# Editing a nanobody against 7,8-dihydroneopterin aldolase

The target is 7,8-dihydroneopterin aldolase, an enzyme of folate biosynthesis. The site is a largely helical surface with adjoining loops, mixing charged and hydrophobic side chains.

Target sequence: MFVLPPWNEPEPLRCLFVRNMLLDAYIGVFEHEQGVTQRIRVNVAFGVADDVTQGVGADDLERTVSYERVVLLIRELVAQGHVALVETLAERIAQGVLADRRVRITRVRVEKLDIFDDAESVGVEIERRNPAA

Starting nanobody: ELQLVESGGGLVQAGGSLTVSCAASGFTFSIWAMGWSRQAPGKERELVAYILWDGTKYYEDTVKGRFTISRDNAKNTLYLQMNSLKPEDTAMYYCARIPEFGGRPYYWGQGTQVTVSG

Computed backbone of the complex, before any changes:
Amino acid sequence: MFVLPPWNEPEPLRCLFVRNMLLDAYIGVFEHEQGVTQRIRVNVAFGVADDVTQGVGADDLERTVSYERVVLLIRELVAQGHVALVETLAERIAQGVLADRRVRITRVRVEKLDIFDDAESVGVEIERRNPAA
Amino acid sequence: ELQLVESGGGLVQAGGSLTVSCAASGFTFSIWAMGWSRQAPGKERELVAYILWDGTKYYEDTVKGRFTISRDNAKNTLYLQMNSLKPEDTAMYYCARIPEFGGRPYYWGQGTQVTVSG
Repeated sequence: MFVLPPWNEPEPLRCLFVRNMLLDAYIGVFEHEQGVTQRIRVNVAFGVADDVTQGVGADDLERTVSYERVVLLIRELVAQGHVALVETLAERIAQGVLADRRVRITRVRVEKLDIFDDAESVGVEIERRNPAA
Repeated sequence: ELQLVESGGGLVQAGGSLTVSCAASGFTFSIWAMGWSRQAPGKERELVAYILWDGTKYYEDTVKGRFTISRDNAKNTLYLQMNSLKPEDTAMYYCARIPEFGGRPYYWGQGTQVTVSG
């Protein structure tokens, strides 16, 4: 199960997510990984301050953070070219999500699915917080 | 291929105004934060303003109240309106996509020169 980490602060959060997104990516440091794609799976969860006065107002997409934008961001980051480490891609995704200061916390998992016959996947999972600047 | 092409620079008197623009292509402009940086001779490049996909704007203190960043997502274009220009604003101005990653510069264009005299 992939969920946001525990949130011990007083403000409530709305959790948004992209679950089990499958992509072909140029990724990895091994020689056999160069010049070919492999399957990856991406999971993102992100917490936005849950302002109930805005959350129950007009049905207006511009008032909230869009998971559609996160999906497009992931696609474009994966398409930018070869990434040596899964950690690098995970960090780029987290940075892209947290560029919206309304997002307080994110958890990102990137898995390589084709590396070992006897493991479903290998990868990295990170969590990052947005301390407002 | 990803391209950022800056234009609109020139020579302007102190106290004057100038708008620079950046035409973007090769990526989905509407989902990225975009910014303007500048580099004066002998100085490091500094980010002066950036704008999120939803229009939320951020400014360096030294330009706040004088500069206005904007974007037109339909035209894939970023703008910087510069008012009350000072000689200290003299620099090459670069368009940037934010965040950038890797060892490459996050700028793909040649920049546009703004020179403030007087």

All structures and binding effects here are computed rather than measured. Numbering is sequential along each chain, not by an antibody scheme.

Initially, the binder's CDR1 hydrogen-bonds to target Glu76 through Thr28 and Trp32. In CDR2, Trp53 lies against target Arg69, Ala99 and Asp100, while Asp54 forms a salt bridge with target Arg102. In CDR3, Arg97 hydrogen-bonds to target Gln80. Each round edits the running best, beginning with this design.

## Round 1: I31R

Q: I31R: keep or toss, going by predicted binding?

A: Toss; predicted binding worsens. Binder Ile31 rests against target Arg69 and Leu72, and the variant cannot be placed reliably. Arginine probably spoils a hydrophobic contact while bringing like charges together.

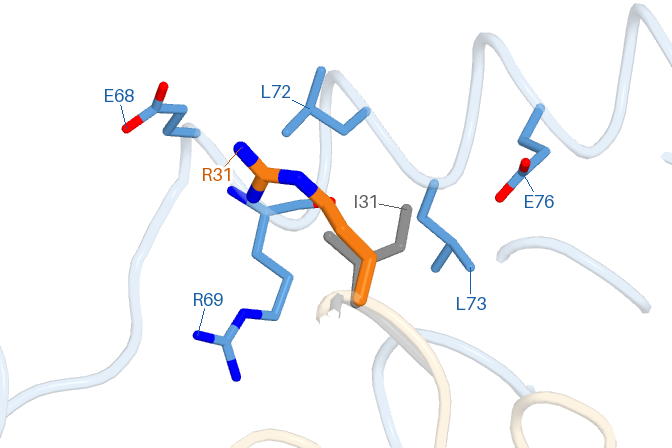
I31R overlaid on the earlier pose near target Arg69 and Leu72, with the old side chain gray, the new one orange and target residues blue. Throughout, dashed lines are the polar contacts of just the one model drawn; a bond that most other predictions lack is treated as absent in the text.

## Round 2: W53D

Q: Could you tell me whether W53D improves predicted affinity?

A: No, predicted affinity drops, and no dependable binding arrangement emerges. Aspartate likely cannot replace the broad ring that covers target Arg69, Ala99 and Asp100, and Asp100 may repel it.

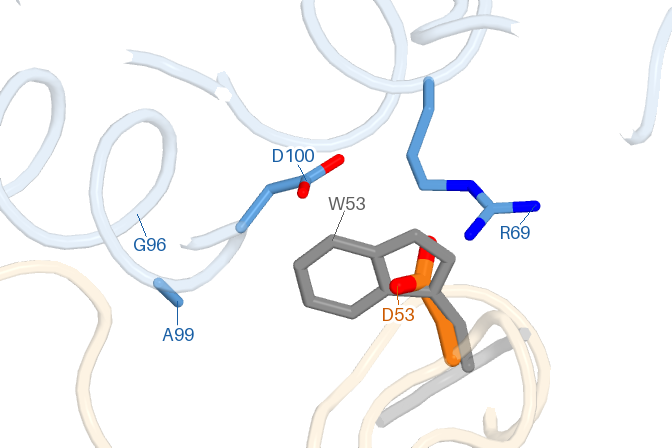
W53D overlaid on the earlier pose, with target Arg69, Ala99 and Asp100.

## Round 3: Y58K+G102L+P105K

Q: Is Y58K+G102L+P105K expected to keep, gain or lose binding?

A: It is expected to lose binding, and its placement is uncertain. Binder Tyr58 lies against target Arg101, while CDR3's Gly102 and Pro105 have no stable partners. Replacing glycine and proline could reshape that loop, but no edit is isolated.

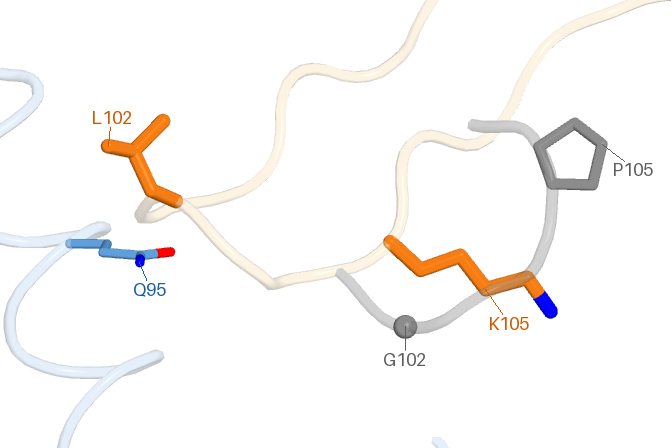
G102L and P105K overlaid on the earlier pose, with target Gln95.

## Round 4: T28R+S30D+W32Y

Q: Is T28R+S30D+W32Y bad news for modelled binding?

A: Yes, it's bad news, and the complex becomes uncertain. Beforehand, binder Thr28 and Trp32 hydrogen-bond to target Glu76, Trp32 also covers target Leu73 and Leu77, and Ser30 grazes target Arg69. Together the edits may disrupt this combined polar and hydrophobic fit.

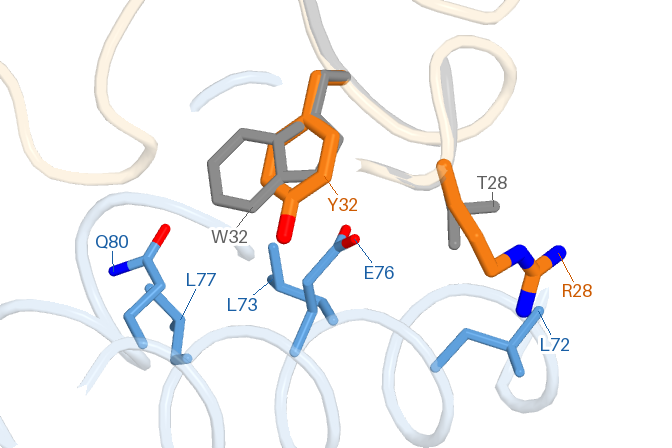
W32Y and T28R overlaid on the earlier pose, with target Leu73, Glu76 and Leu77.

## Round 5: L52R

Q: How is L52R predicted to fare against the running best?

A: It fares worse, with no trustworthy placement. Leu52 in the binder's CDR2 only brushes target Ala99 and Asp100. Despite the nearby acid, a long, charged side chain may be hard to accommodate.

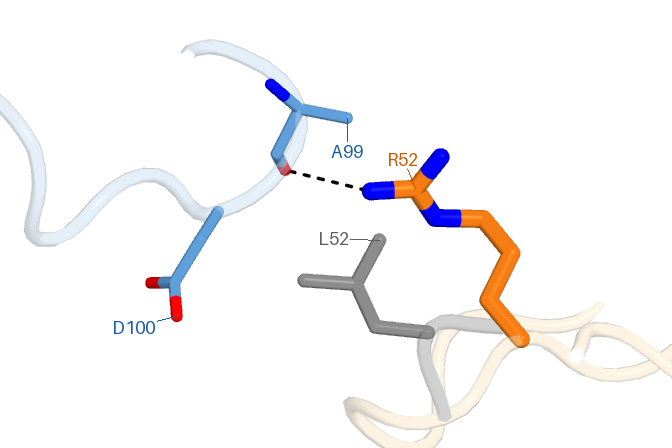
L52R beside target Ala99 and Asp100.

## Round 6: L52F

Q: How does L52F alter the computed interaction?

A: The computed interaction is diminished, and the new contacts are unresolved. Phenylalanine preserves hydrophobicity beside target Ala99 and Asp100, suggesting that size or shape matters here too.

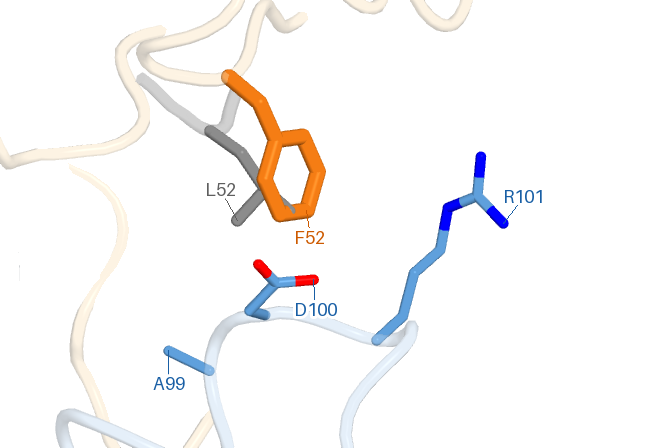
L52F beside target Ala99, Asp100 and Arg101.

## Round 7: Y58H+R97E+F101W

Q: Y58H+R97E+F101W: keep or toss?

A: Toss; predicted binding worsens, and the binder's position is unclear. Previously, binder Tyr58 meets target Arg101, Arg97 bonds to target Gln80, and Phe101 skims target Arg92 and Gln95. The charge reversal or either ring change could be responsible.

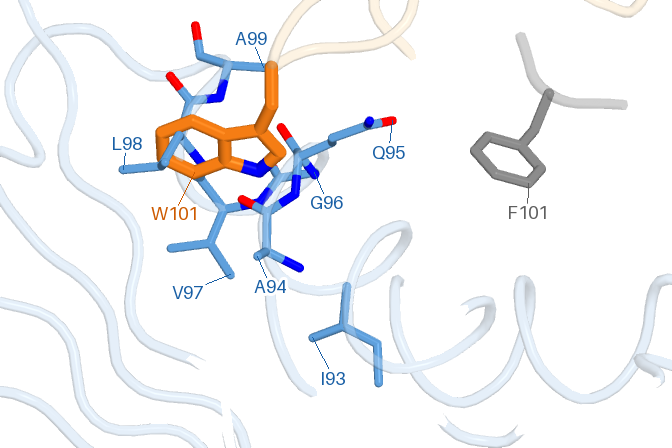
F101W overlaid on the earlier pose, with target Gln95, Leu98 and Ala99.

## Round 8: E100G

Q: Would you tell me whether E100G improves predicted affinity?

A: Yes, predicted affinity improves. Binder Glu100 has no consistent partner, whereas Gly100 forms a backbone-to-backbone hydrogen bond with target Gln95. Glycine's small size and flexibility plausibly let CDR3 approach the helix. Although binder Arg97 loses its bond to target Gln80, E100G is carried forward.

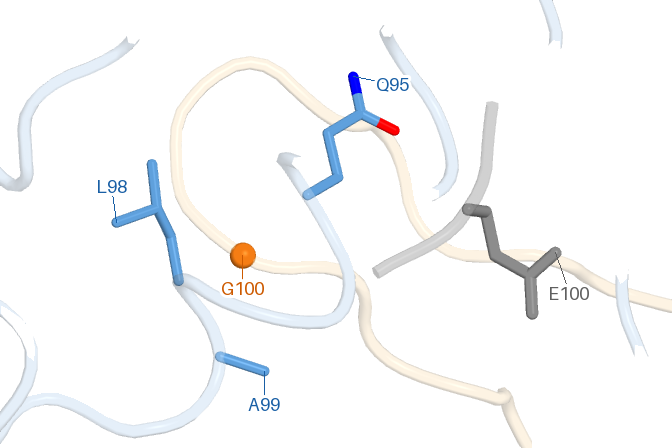
E100G near target Gln95, Leu98 and Ala99, with the old binder overlaid on the new pose.

## Round 9: F101I+R104T+P105A

Q: Should we expect F101I+R104T+P105A to keep, gain or lose binding?

A: Expect it to lose binding. Binder Phe101 rests on target Pro131, but Ile101 only grazes target Gln95, Leu98, Ala99 and Asn130. Binder positions 104 and 105 remain without lasting contacts. Gly100's bond to target Gln95 also disappears, suggesting a less well seated CDR3.

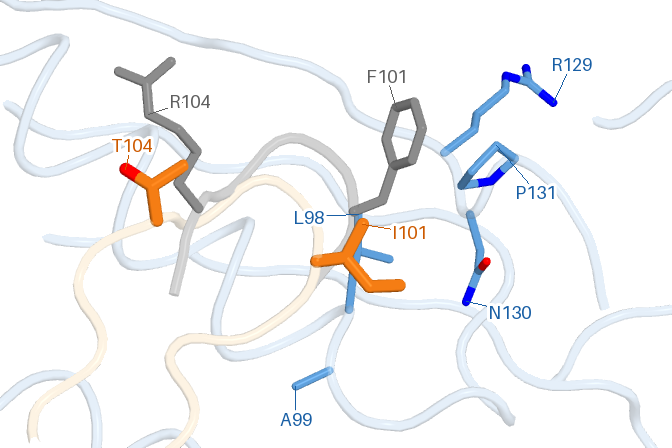
F101I and R104T, with target Leu98, Ala99, Asn130 and Pro131.

## Round 10: I98S

Q: May I ask whether I98S is bad news for predicted binding?

A: Yes, it's bad news. Binder Ile98 lightly touches target Ala99, and serine loses that contact, although binder Tyr106 now meets target Arg92. These contacts explain little; isoleucine may support CDR3's shape.

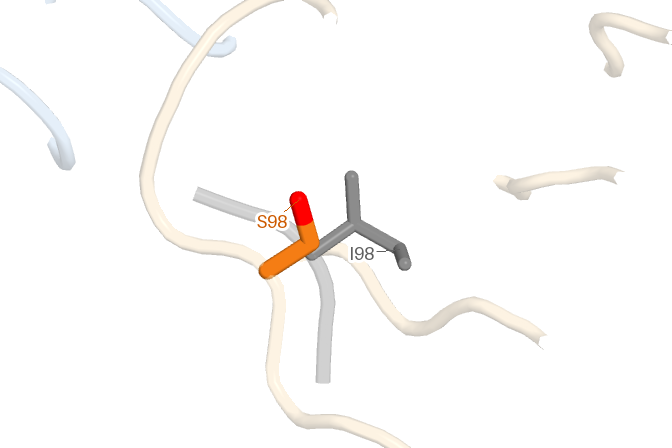
I98S, with no target residue close enough to draw.

## Round 11: L52V

Q: How does L52V fare in the predictions?

A: It fares worse than the running best. The shorter valine loses leucine's light contact with target Ala99. Since arginine and phenylalanine also do worse, leucine seems to offer a suitable reach and shape.

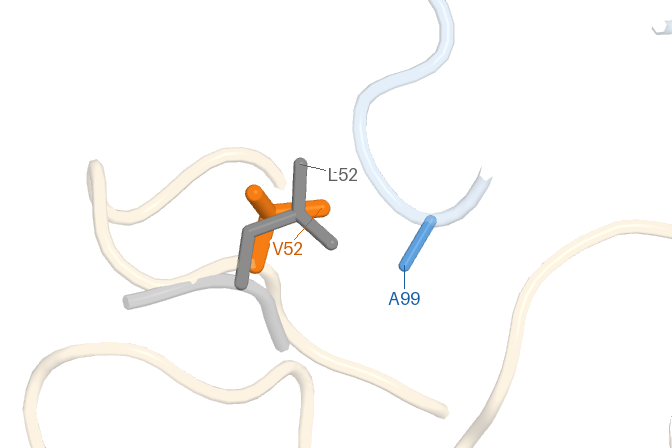
L52V beside target Ala99.

## Round 12: F27Y+T28S+W32Q

Q: How does F27Y+T28S+W32Q alter the modelled interaction?

A: It is greatly diminished, leaving no credible modelled arrangement. All three original CDR1 residues meet target Glu76, Phe27 only faintly. Glutamine can hydrogen-bond but lacks tryptophan's broad face for target Leu73 and Leu77, a plausible cost that cannot be separated from the other edits.

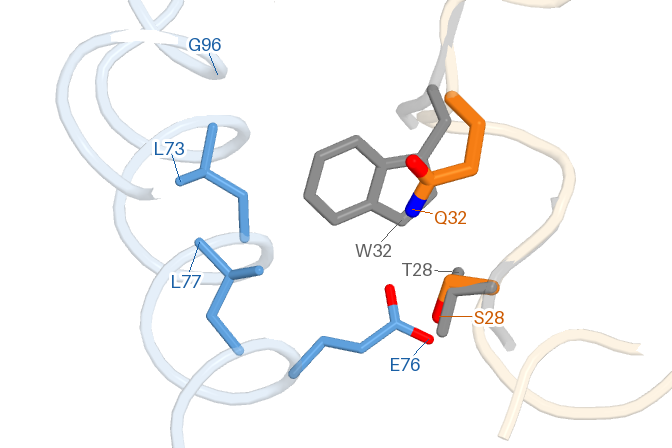
W32Q and T28S overlaid on the earlier pose, with target Leu73, Glu76 and Leu77.

## Round 13: R97H

Q: R97H: keep or toss, binding-wise?

A: Either; predicted binding is about the same. Histidine gives up Arg97's faint contacts with target Leu77 and Gln80. The backbone bond to target Gln95 passes from binder Gly100 to Phe101, which also gains target Leu98, while binder Tyr58 leaves target Arg101. These changes may balance out. The running best retains Arg97.

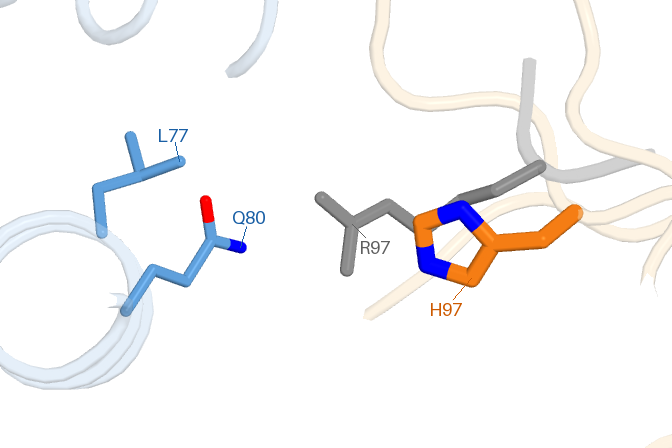
R97H near target Leu77 and Gln80.

## Round 14: Y58K

Q: Could you say whether Y58K improves predicted affinity?

A: No, predicted affinity is roughly steady, and the edit is not adopted. Lysine loses tyrosine's contact with target Arg101, which therefore seems dispensable. This points toward the CDR3 edits as round 3's problem, although that design lacks E100G.

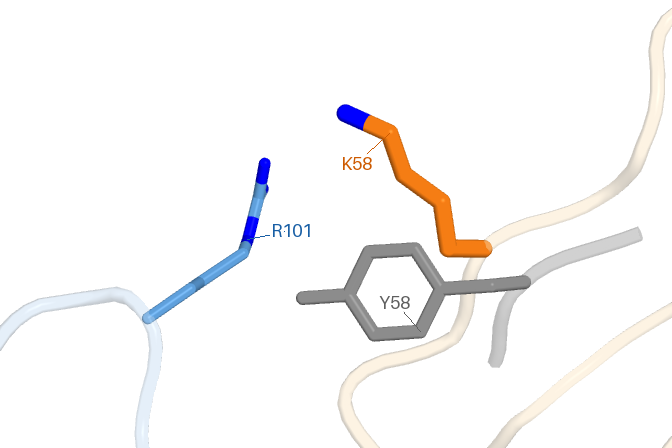
Y58K beside target Arg101.

## Round 15: P99D+F101I+P105A

Q: Is P99D+F101I+P105A expected to keep, gain or lose binding?

A: It is expected to gain binding by a large margin, and all three edits are carried forward. Binder Ile101 retains phenylalanine's contact with target Pro131, nestles against target Gln95 and Leu98, and makes a backbone hydrogen bond to Gln95. Binder Asp99 brushes target Gln95 and Gly96, where proline brushes Gln95 and Ala99. Position 105 still has no stable partner.

Elsewhere, binder Leu52 settles against target Asp100. Lost are Gly100's backbone bond and the contacts of binder Ile31 with target Leu73 and binder Trp53 with target Ala99.

Round 9 shares F101I+P105A, so isoleucine's fit appears to depend on its neighbours. Replacing Pro99 may free the loop, or R104T may harm the earlier variant; neither is tested alone.

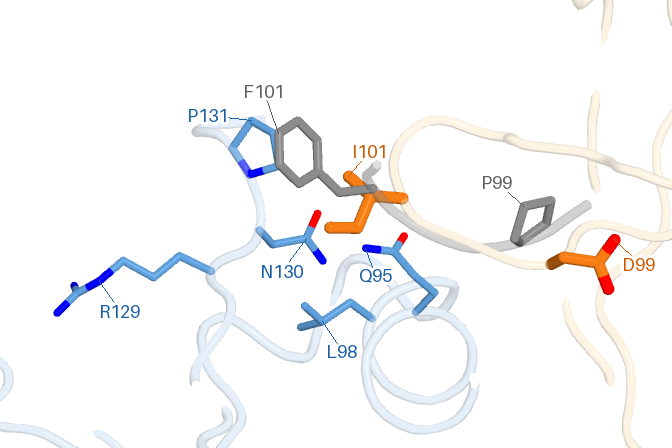
F101I and P99D, with target Gln95, Leu98 and Pro131.

## Round 16: Y50D+L52F+Y58H

Q: Is Y50D+L52F+Y58H bad news for computed binding?

A: Yes, it's bad news. Binder Asp50 and His58 replace tyrosine contacts to target Arg101 with a salt bridge and a hydrogen bond, respectively. Phe52 extends beyond target Asp100 to Arg101 and Arg102. Despite further gains elsewhere, binder Trp32 loses target Leu77, and Ile101 loses both target Pro131 and its bond to target Gln95. The new CDR2 contacts may come at the expense of more valuable ones.

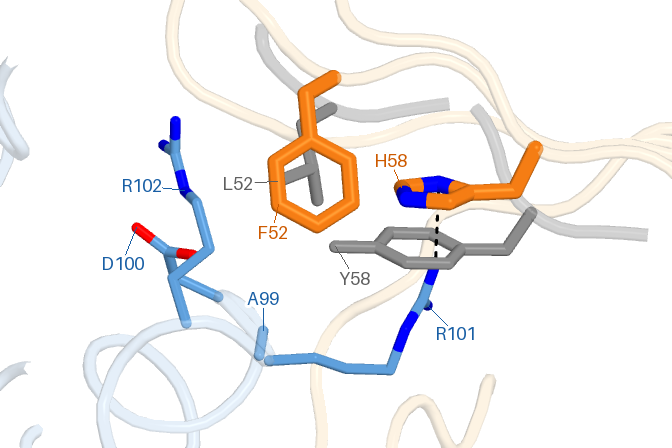
L52F and Y58H, with target Asp100, Arg101 and Arg102.

## Round 17: W32Y+W53Y+Y58E

Q: How is W32Y+W53Y+Y58E predicted to fare against the running best?

A: It fares worse. Binder Tyr32 meets target Leu73 and Glu76 but lacks tryptophan's Glu76 hydrogen bond and Leu77 contact. Tyr53 keeps target Arg69 and Asp100, adding a hydrogen bond to the latter, while Glu58 loses target Arg101. CDR3 trades target Pro131 for Asn130. A poorer CDR1 fit is plausible, though not isolated.

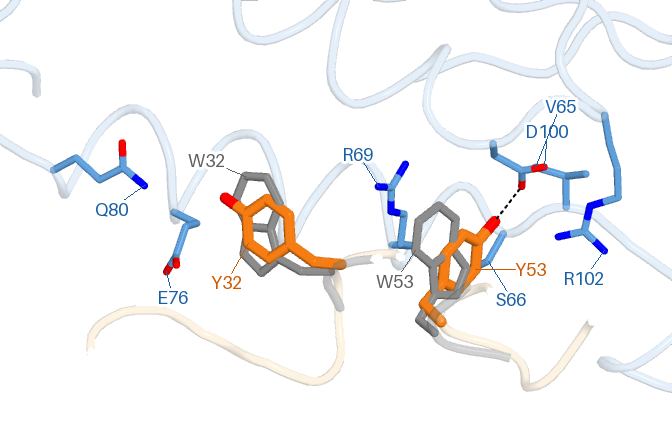
W32Y and W53Y, with target Arg69, Glu76 and Asp100.

## The resulting design

The overall best is P99D+E100G+F101I+P105A. It is predicted to bind far better than the start, with moderate confidence in the modelled interface.

Final sequence: ELQLVESGGGLVQAGGSLTVSCAASGFTFSIWAMGWSRQAPGKERELVAYILWDGTKYYEDTVKGRFTISRDNAKNTLYLQMNSLKPEDTAMYYCARIDGIGGRAYYWGQGTQVTVSG

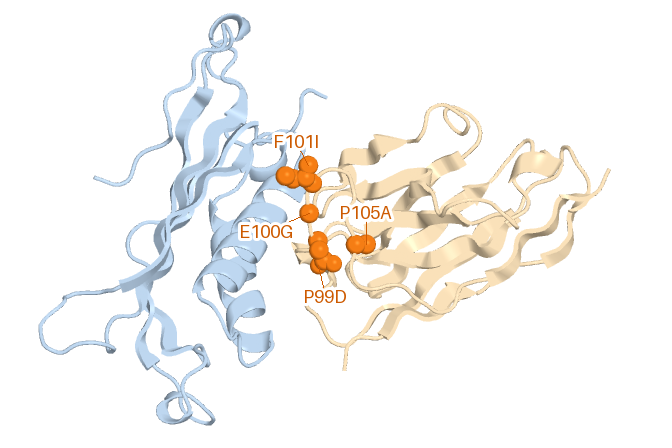
The final complex, with the target pale blue, the binder pale orange and changed side chains as orange spheres.

## What this target wants

In CDR1, the predictions favor Thr28 and Trp32 as hydrogen-bond partners for target Glu76, with hydrophobic Ile31 and the tryptophan ring covering target Leu72, Leu73 and Leu77. In CDR2, they favor medium-sized Leu52 and aromatic Trp53 beside target Asp100. Binder Asp54 keeps its salt bridge to target Arg102, though its importance is untested, while Tyr58 and Arg97 each tolerate a replacement.

The predicted gains come from CDR3: glycine at 100, then Asp99, Ile101 and Ala105 together, giving a backbone bond to target Gln95 and a hydrophobic side chain against target Leu98 and Pro131.

The predictions disfavor arginine at binder position 31, aspartate at 53, serine at 98, every tested replacement of Leu52 and every tested combination that removes Trp32. They also caution against adding polar contacts at the cost of the existing fit.